Shaping an antibody to a HemN C-terminal domain

How does an antibody grip a surface that mixes exposed hydrocarbon with acidic side chains? Greasy groups favor burial, while carboxylates need polar partners to replace the water they lose. This is the problem posed by our target, a HemN C-terminal domain-containing protein from Pseudoalteromonas. Every structure and binding effect described here is computed, and none is measured.

Target sequence: MERLQNMYSIMLLSKLKASFPESCDINHHTFSLPYVDQQLLEDVVTNHLNEGLIQVDGRDQYSLTTKAIALFGEDE

Starting antibody Fv: VH: QVQLVQSGAEVKKPGSSVKVSCKASGYSFIYFNLNWVRQAPGQGLEWMGRILATLGDTDYNGKFKGRVTITADKSTSTAYMELSSLRSEDTAVYYCARRSLVSLGIDYWGQGTLVTVSS VL: DIVMTQTPLSLPVTPGEPASISCRSSKSVDGSDDYNSLYWYLQKPGQSPQLLIYQVSFRASGVPDRFSGSGSGTDFTLKISRVEAEDVGVYYCAQRDENISTFGGGTKVEIK

This is the structural model for those sequences.
Amino acid sequence: MERLQNMYSIMLLSKLKASFPESCDINHHTFSLPYVDQQLLEDVVTNHLNEGLIQVDGRDQYSLTTKAIALFGEDE
Amino acid sequence: QVQLVQSGAEVKKPGSSVKVSCKASGYSFIYFNLNWVRQAPGQGLEWMGRILATLGDTDYNGKFKGRVTITADKSTSTAYMELSSLRSEDTAVYYCARRSLVSLGIDYWGQGTLVTVSS
Amino acid sequence: DIVMTQTPLSLPVTPGEPASISCRSSKSVDGSDDYNSLYWYLQKPGQSPQLLIYQVSFRASGVPDRFSGSGSGTDFTLKISRVEAEDVGVYYCAQRDENISTFGGGTKVEIK
């Protein structure tokens, strides 16, 4: 559902913003949840990858792009 | 639905090369690590290597001593594995398989491609 | 190089009874959740492998709760609380160490 999709998006981007410039995993441990809807989370991650807001490396680790930092602000 | 469809079975002579294709559909191919795993008759699974198409970077099992080359075509969502200098010991079923973003396990596997190396 | 050792190599079982498969790794699985963990796969006769257990103890989507994984360090166990006929096949443990996956030799489970 749209609300769960939005929750995953907010949690993902907030976690990556807090971790910036370092990369991190995107699993249920990352969000402090016992379980996640894996397909829905995969869809949210894919959407943000396509938007160029996040990036993935060969170790399946994720980080914010410079585009996202420019859009979301730069201070912590 | 996620699908990985591989090219058909091949019979090869020792010393030649084989190139197996793996067409992905149902997911955003370029963002998922795509792995190659082989299984000799009656034997276990052996990891060969991986590619992440969005970066083009690869890792290989050193046991193949550079005989394996893994590539991807982003426009067709297709990965390729080429094994050169074939030996009879390379007779196996070759699988392509993707790594999940969440579980980090290999969650979807192709149907396998039998490559037979005989004189 | 990582070496994964599974025991037993063959496991004949009676339907309805429990089964247990051991996996030992030459490299410790770090207790952190990042780059090194242990997985179980099932290959049913004539099929491609399928993911069964990820990150030691979590069941993949659609996997019945009669399957459970446990362990730490170098020693891991897959248990089937009540074996069913559909559980026959070869079970593989695997260690993911960053980008690299290493499989165990397999344990063939079959009905006696």

Numbering runs sequentially along each chain. Antibody residues are marked VH or VL, and unmarked residues belong to the target. Each trial makes one or two swaps in the template, the best design so far.

1. What does VL Glu98Asp do in CDR-L3? Prediction: the design ranks about the same. Glutamate only grazes Arg59, whereas the shorter aspartate rests against it and forms a salt bridge. VL Arg96 also pairs with Asp60. These new ion pairs bring no clear benefit, and the template stays.

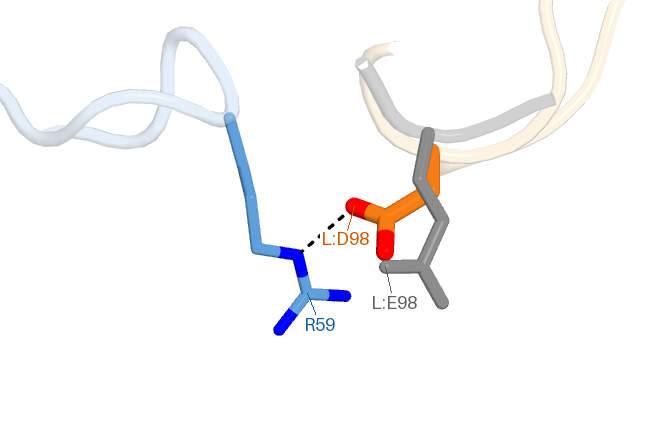
VL Glu98Asp beside Arg59, with the old side chain gray, the new one orange and target residues blue. Only one of the repeated predictions is pictured each time, with dashes for its possible hydrogen bonds; only those that persist from model to model count as bonds in the text.

2. How does VH Leu52Asn/Leu101Glu fare? Prediction: affinity decreases sharply, and the model finds no reliable placement for the antibody. In the template, VH Leu52 of CDR-H2 lies against Val56 and Asp57, and VH Leu101 of CDR-H3 against Glu42 and Val45. Lost hydrophobic contact and an acid next to Glu42 are both plausible causes. Neither swap is kept.

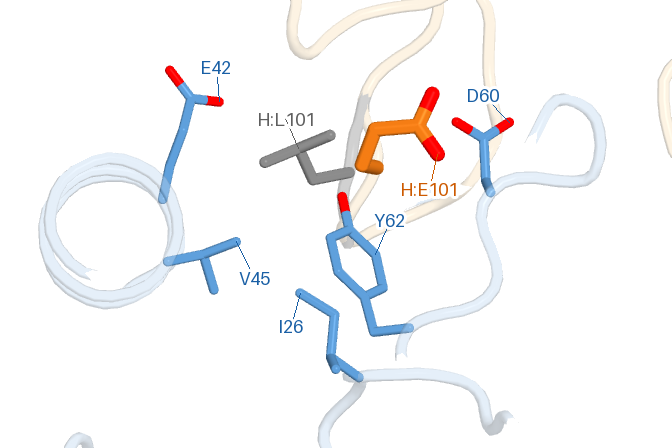
VH Leu101Glu, laid onto the template's pose, near Glu42, Val45 and Tyr62.

3. What follows from VL Asn99Ser in CDR-L3? Prediction: computed binding goes up. Asparagine leans on Arg59, while serine just brushes Gly58, and VH Asn33 now settles against that glycine. A smaller side chain may let this target loop sit more comfortably. This design becomes the template.

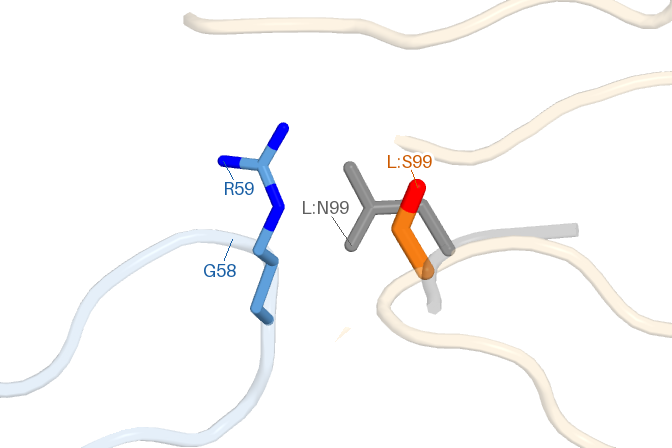
VL Asn99Ser with Gly58 and Arg59.

4. What happens with VH Thr54Tyr in CDR-H2? Prediction: affinity is essentially unchanged. The ring reaches Val56, which threonine hardly meets, but VH Asn33 loses its packing against Gly58. Gain and loss may cancel, and threonine stays.

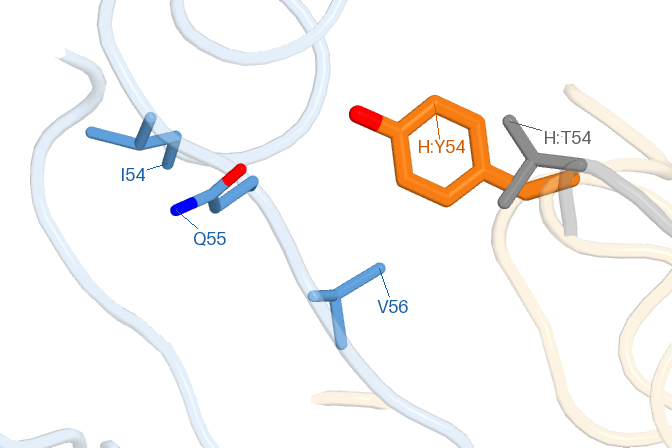
VH Thr54Tyr beside Ile54, Gln55 and Val56.

5. What comes of VH Leu101His/Leu104Lys in CDR-H3? Prediction: affinity increases. Histidine keeps leucine's contacts with Glu42 and Val45, extends to Leu49, Val56 and Tyr62, and hydrogen-bonds to Tyr62 and, through its backbone, Glu42. Lysine still lies against Asp60, adding a salt bridge to Asp25 and a hydrogen bond to the Ile26 backbone. VH Arg98 loses its bridge to Glu42. A polar ring and a positive charge seem suited to this mixed, acidic surface, though neither can be credited alone. Both enter the template.

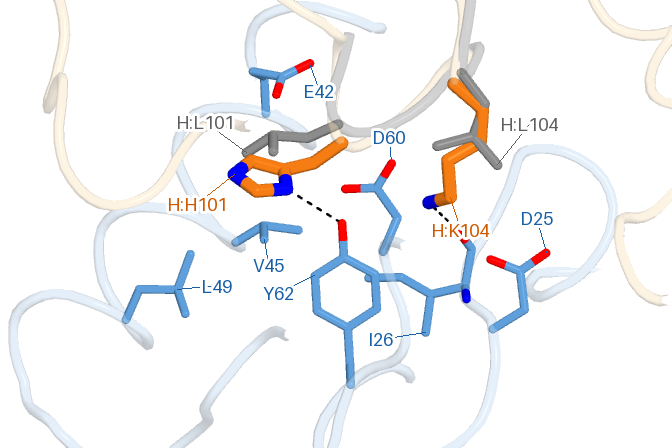
VH Leu101His/Leu104Lys among Asp25, Glu42, Val45, Asp60 and Tyr62.

6. Where does VL Tyr35Ser in CDR-L1 leave the design? Prediction: its rank holds about level. Tyrosine touches and hydrogen-bonds to His29, while serine makes no lasting contact. VL Phe58 moves against His29, perhaps compensating. The template keeps tyrosine.

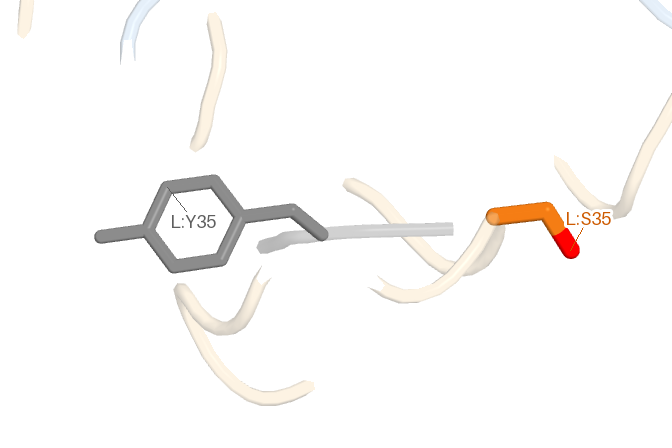
VL Tyr35Ser, with the template laid onto the new pose and no target residue near enough to draw.

7. And VH Phe32Tyr/His101Asn? Prediction: computed binding goes down steeply. In CDR-H1, the added hydroxyl turns simple contact with Glu42 into hydrogen bonds to Glu42 and Thr46. Asparagine still bonds to Tyr62 but gives up histidine's packing against Glu42, Val45, Leu49 and Val56. Uncovering that largely hydrophobic patch is a likely cost, although the swaps are not tested separately. Both are dropped.

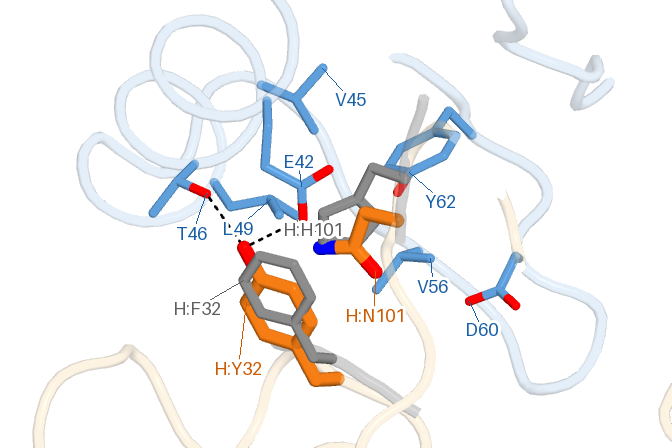
VH Phe32Tyr/His101Asn near Glu42, Thr46, Leu49 and Tyr62.

8. What is the effect of VH Asn33Ser/Ser100Asn? Prediction: the design ranks far worse. VH Asn33 in CDR-H1 hydrogen-bonds to Asp60 and the backbones of Asp57 and Gly58, whereas serine scarcely reaches Asp60. In CDR-H3, the new asparagine retains serine's bond to Glu42 and presses against it, while VH His101 loses its backbone bond there. The broken network, added bulk or both could be responsible. The template stands.

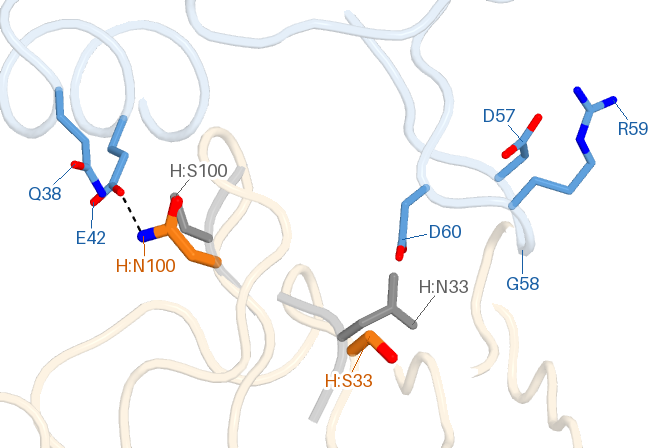
VH Asn33Ser/Ser100Asn with Glu42, Asp57, Gly58 and Asp60.

9. How about VH Ser100Gly on its own? Prediction: the design ranks better. Glycine surrenders the hydrogen bond to Glu42 and only skims Asp60, and VH Phe32 and VH His101 also lose contacts with Glu42. However, VH Arg99 takes over from VH Asn33 in bonding to the Gly58 backbone, and VH Val102 gains Ile26 and Asn27. Glycine's freedom may let CDR-H3 seat more closely. It joins the template.

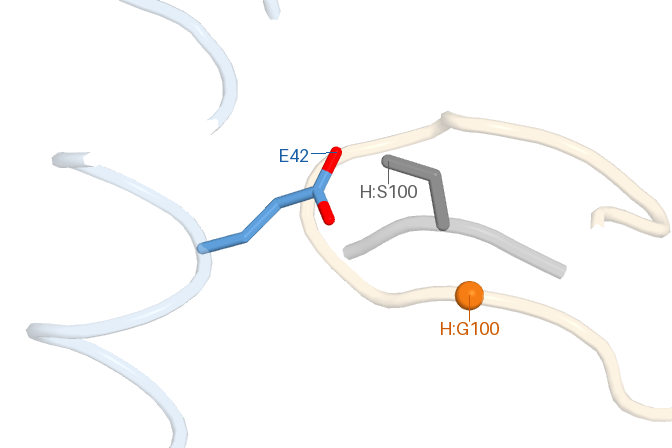
VH Ser100Gly near Glu42.

10. What does VH Val102Ser with VL Phe58Asn yield? Prediction: affinity decreases greatly. Valine nestles among Ile26, Asn27, Gln38, Leu41 and Glu42, with backbone bonds to Gln38 and Tyr62. Serine manages only contact with Asn27 and a bond to the Ile26 backbone. In CDR-L2, phenylalanine covers His28 and His29, while asparagine just grazes His28. Both swaps remove nonpolar surface, and either could drive the loss. Neither is carried forward.

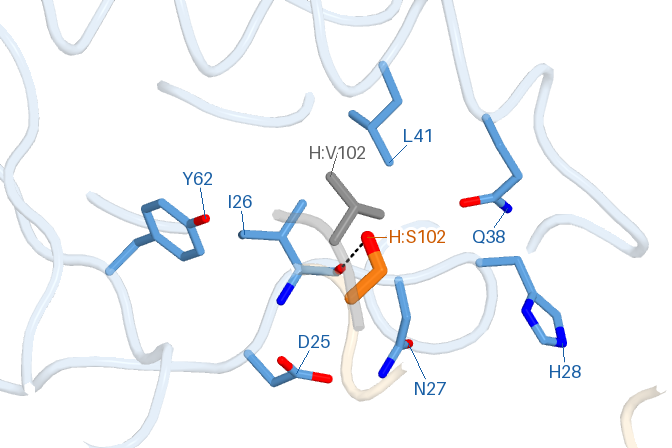
VH Val102Ser among Ile26, Asn27, Gln38 and Leu41.

11. What if VH Arg50Asn accompanies VL Glu98Tyr? Prediction: computed binding goes down by a wide margin. The CDR-H2 arginine lies against Gly58, where asparagine has no stable contact. Tyrosine rests on Arg59 as glutamate does, but VH Arg99 loses its Gly58 bond. Removing positive charge near an acidic loop, or crowding that loop, might explain the result. The template is unchanged.

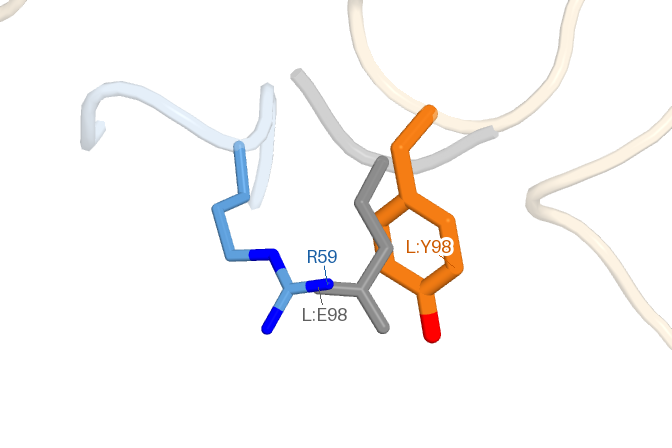
VL Glu98Tyr beside Arg59.

12. How does VL Glu98Asp behave in the current template? Prediction: there is no appreciable change in affinity. Both acids lie against Arg59 without a salt bridge, so this small difference in length seems unimportant. Glutamate stays.

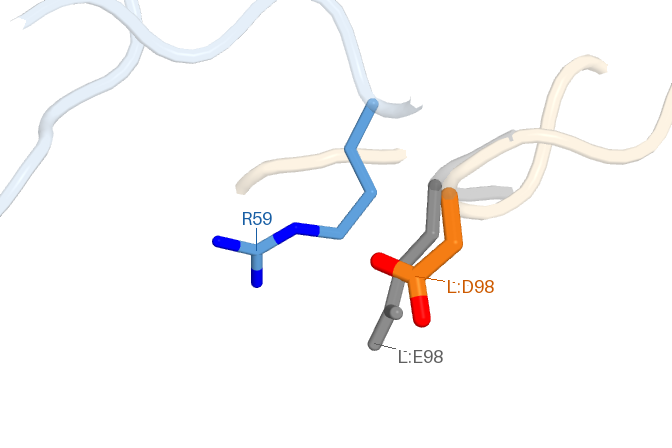
VL Glu98Asp next to Arg59.

13. What does VH Tyr31Asp bring to CDR-H1? Prediction: the ranking barely moves. Tyrosine touches Leu49 and Asn50, aspartate only Leu49, and VH Arg99 gains packing against Asp60. The ring appears dispensable here, but with no gain the swap is left out.

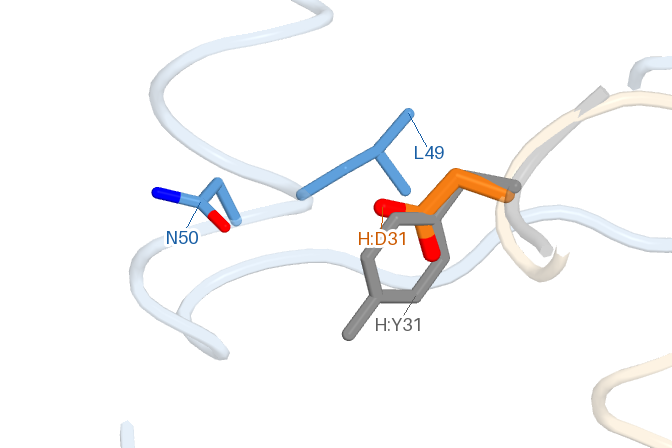
VH Tyr31Asp with Leu49 and Asn50.

14. What about VH Arg99Lys in CDR-H3? Prediction: a large decrease in affinity. Lysine preserves the salt bridge to Asp60 but loses the bond to the Gly58 backbone. VH Ser103 also releases Asp25. Arginine's broad guanidinium group can serve two partners at once, which probably matters beyond its charge. Arginine remains.

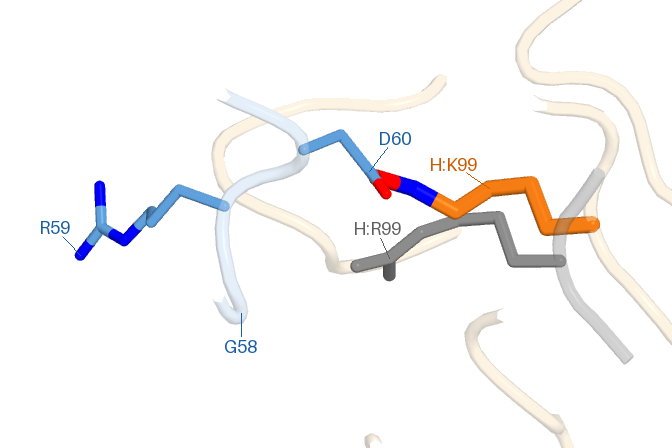
VH Arg99Lys beside Gly58, Arg59 and Asp60.

15. What results from the framework swap VL Tyr54Leu? Prediction: the variant ranks much worse. Tyrosine rests against Gln38, while leucine meets His28 instead. Despite new bonds to Glu42 and Asp25, CDR-H3 loses contacts with Gly58, Val56 and Ile26, suggesting that the ring helps position that loop. Tyrosine is retained.

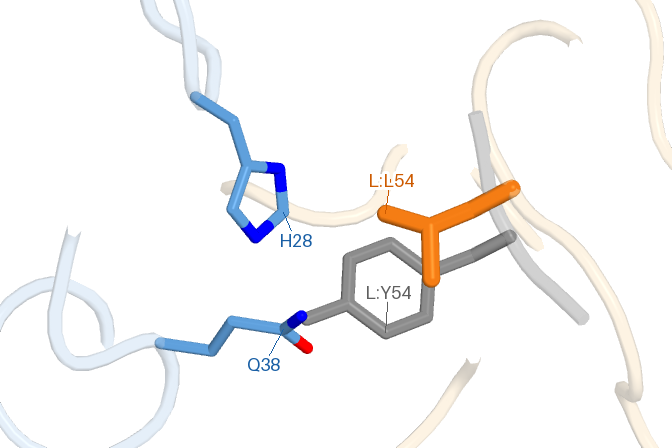
VL Tyr54Leu with His28 and Gln38.

The best design comes from trial 9 and carries VH Ser100Gly/Leu101His/Leu104Lys and VL Asn99Ser. Its predicted affinity is far above that of the start, and its interface is modelled with confidence.

Final sequence: VH: QVQLVQSGAEVKKPGSSVKVSCKASGYSFIYFNLNWVRQAPGQGLEWMGRILATLGDTDYNGKFKGRVTITADKSTSTAYMELSSLRSEDTAVYYCARRGHVSKGIDYWGQGTLVTVSS VL: DIVMTQTPLSLPVTPGEPASISCRSSKSVDGSDDYNSLYWYLQKPGQSPQLLIYQVSFRASGVPDRFSGSGSGTDFTLKISRVEAEDVGVYYCAQRDESISTFGGGTKVEIK

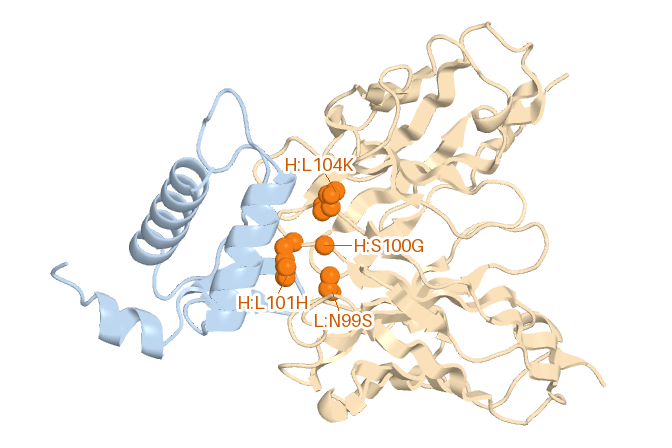
The final complex, with the target pale blue, the antibody pale orange and the changed side chains as orange spheres.

So what does this target want? The predictions favor a CDR-H3 with arginine at VH 99 to hold Gly58 and Asp60, and glycine at VH 100. They also favor aromatic tyrosine at VL 54 against Gln38 and a small serine at VL 99.

Paired swaps give less certain support for histidine at VH 101, covering Val45, Leu49, Val56 and Tyr62, nonpolar valine at VH 102, and lysine at VH 104, which finally pairs with Glu42. The same caution applies to keeping VH Asn33, VH Arg50 and VH Leu52 along the stretch from Val56 to Asp60, and VL Phe58 over His28 and His29.

VH 31, VH 54 and VL 35 appear more forgiving, and VL 98 accepts either acid. The predictions argue against trading central packing for small polar groups, placing an acid beside Glu42, or treating lysine as a stand-in for VH Arg99.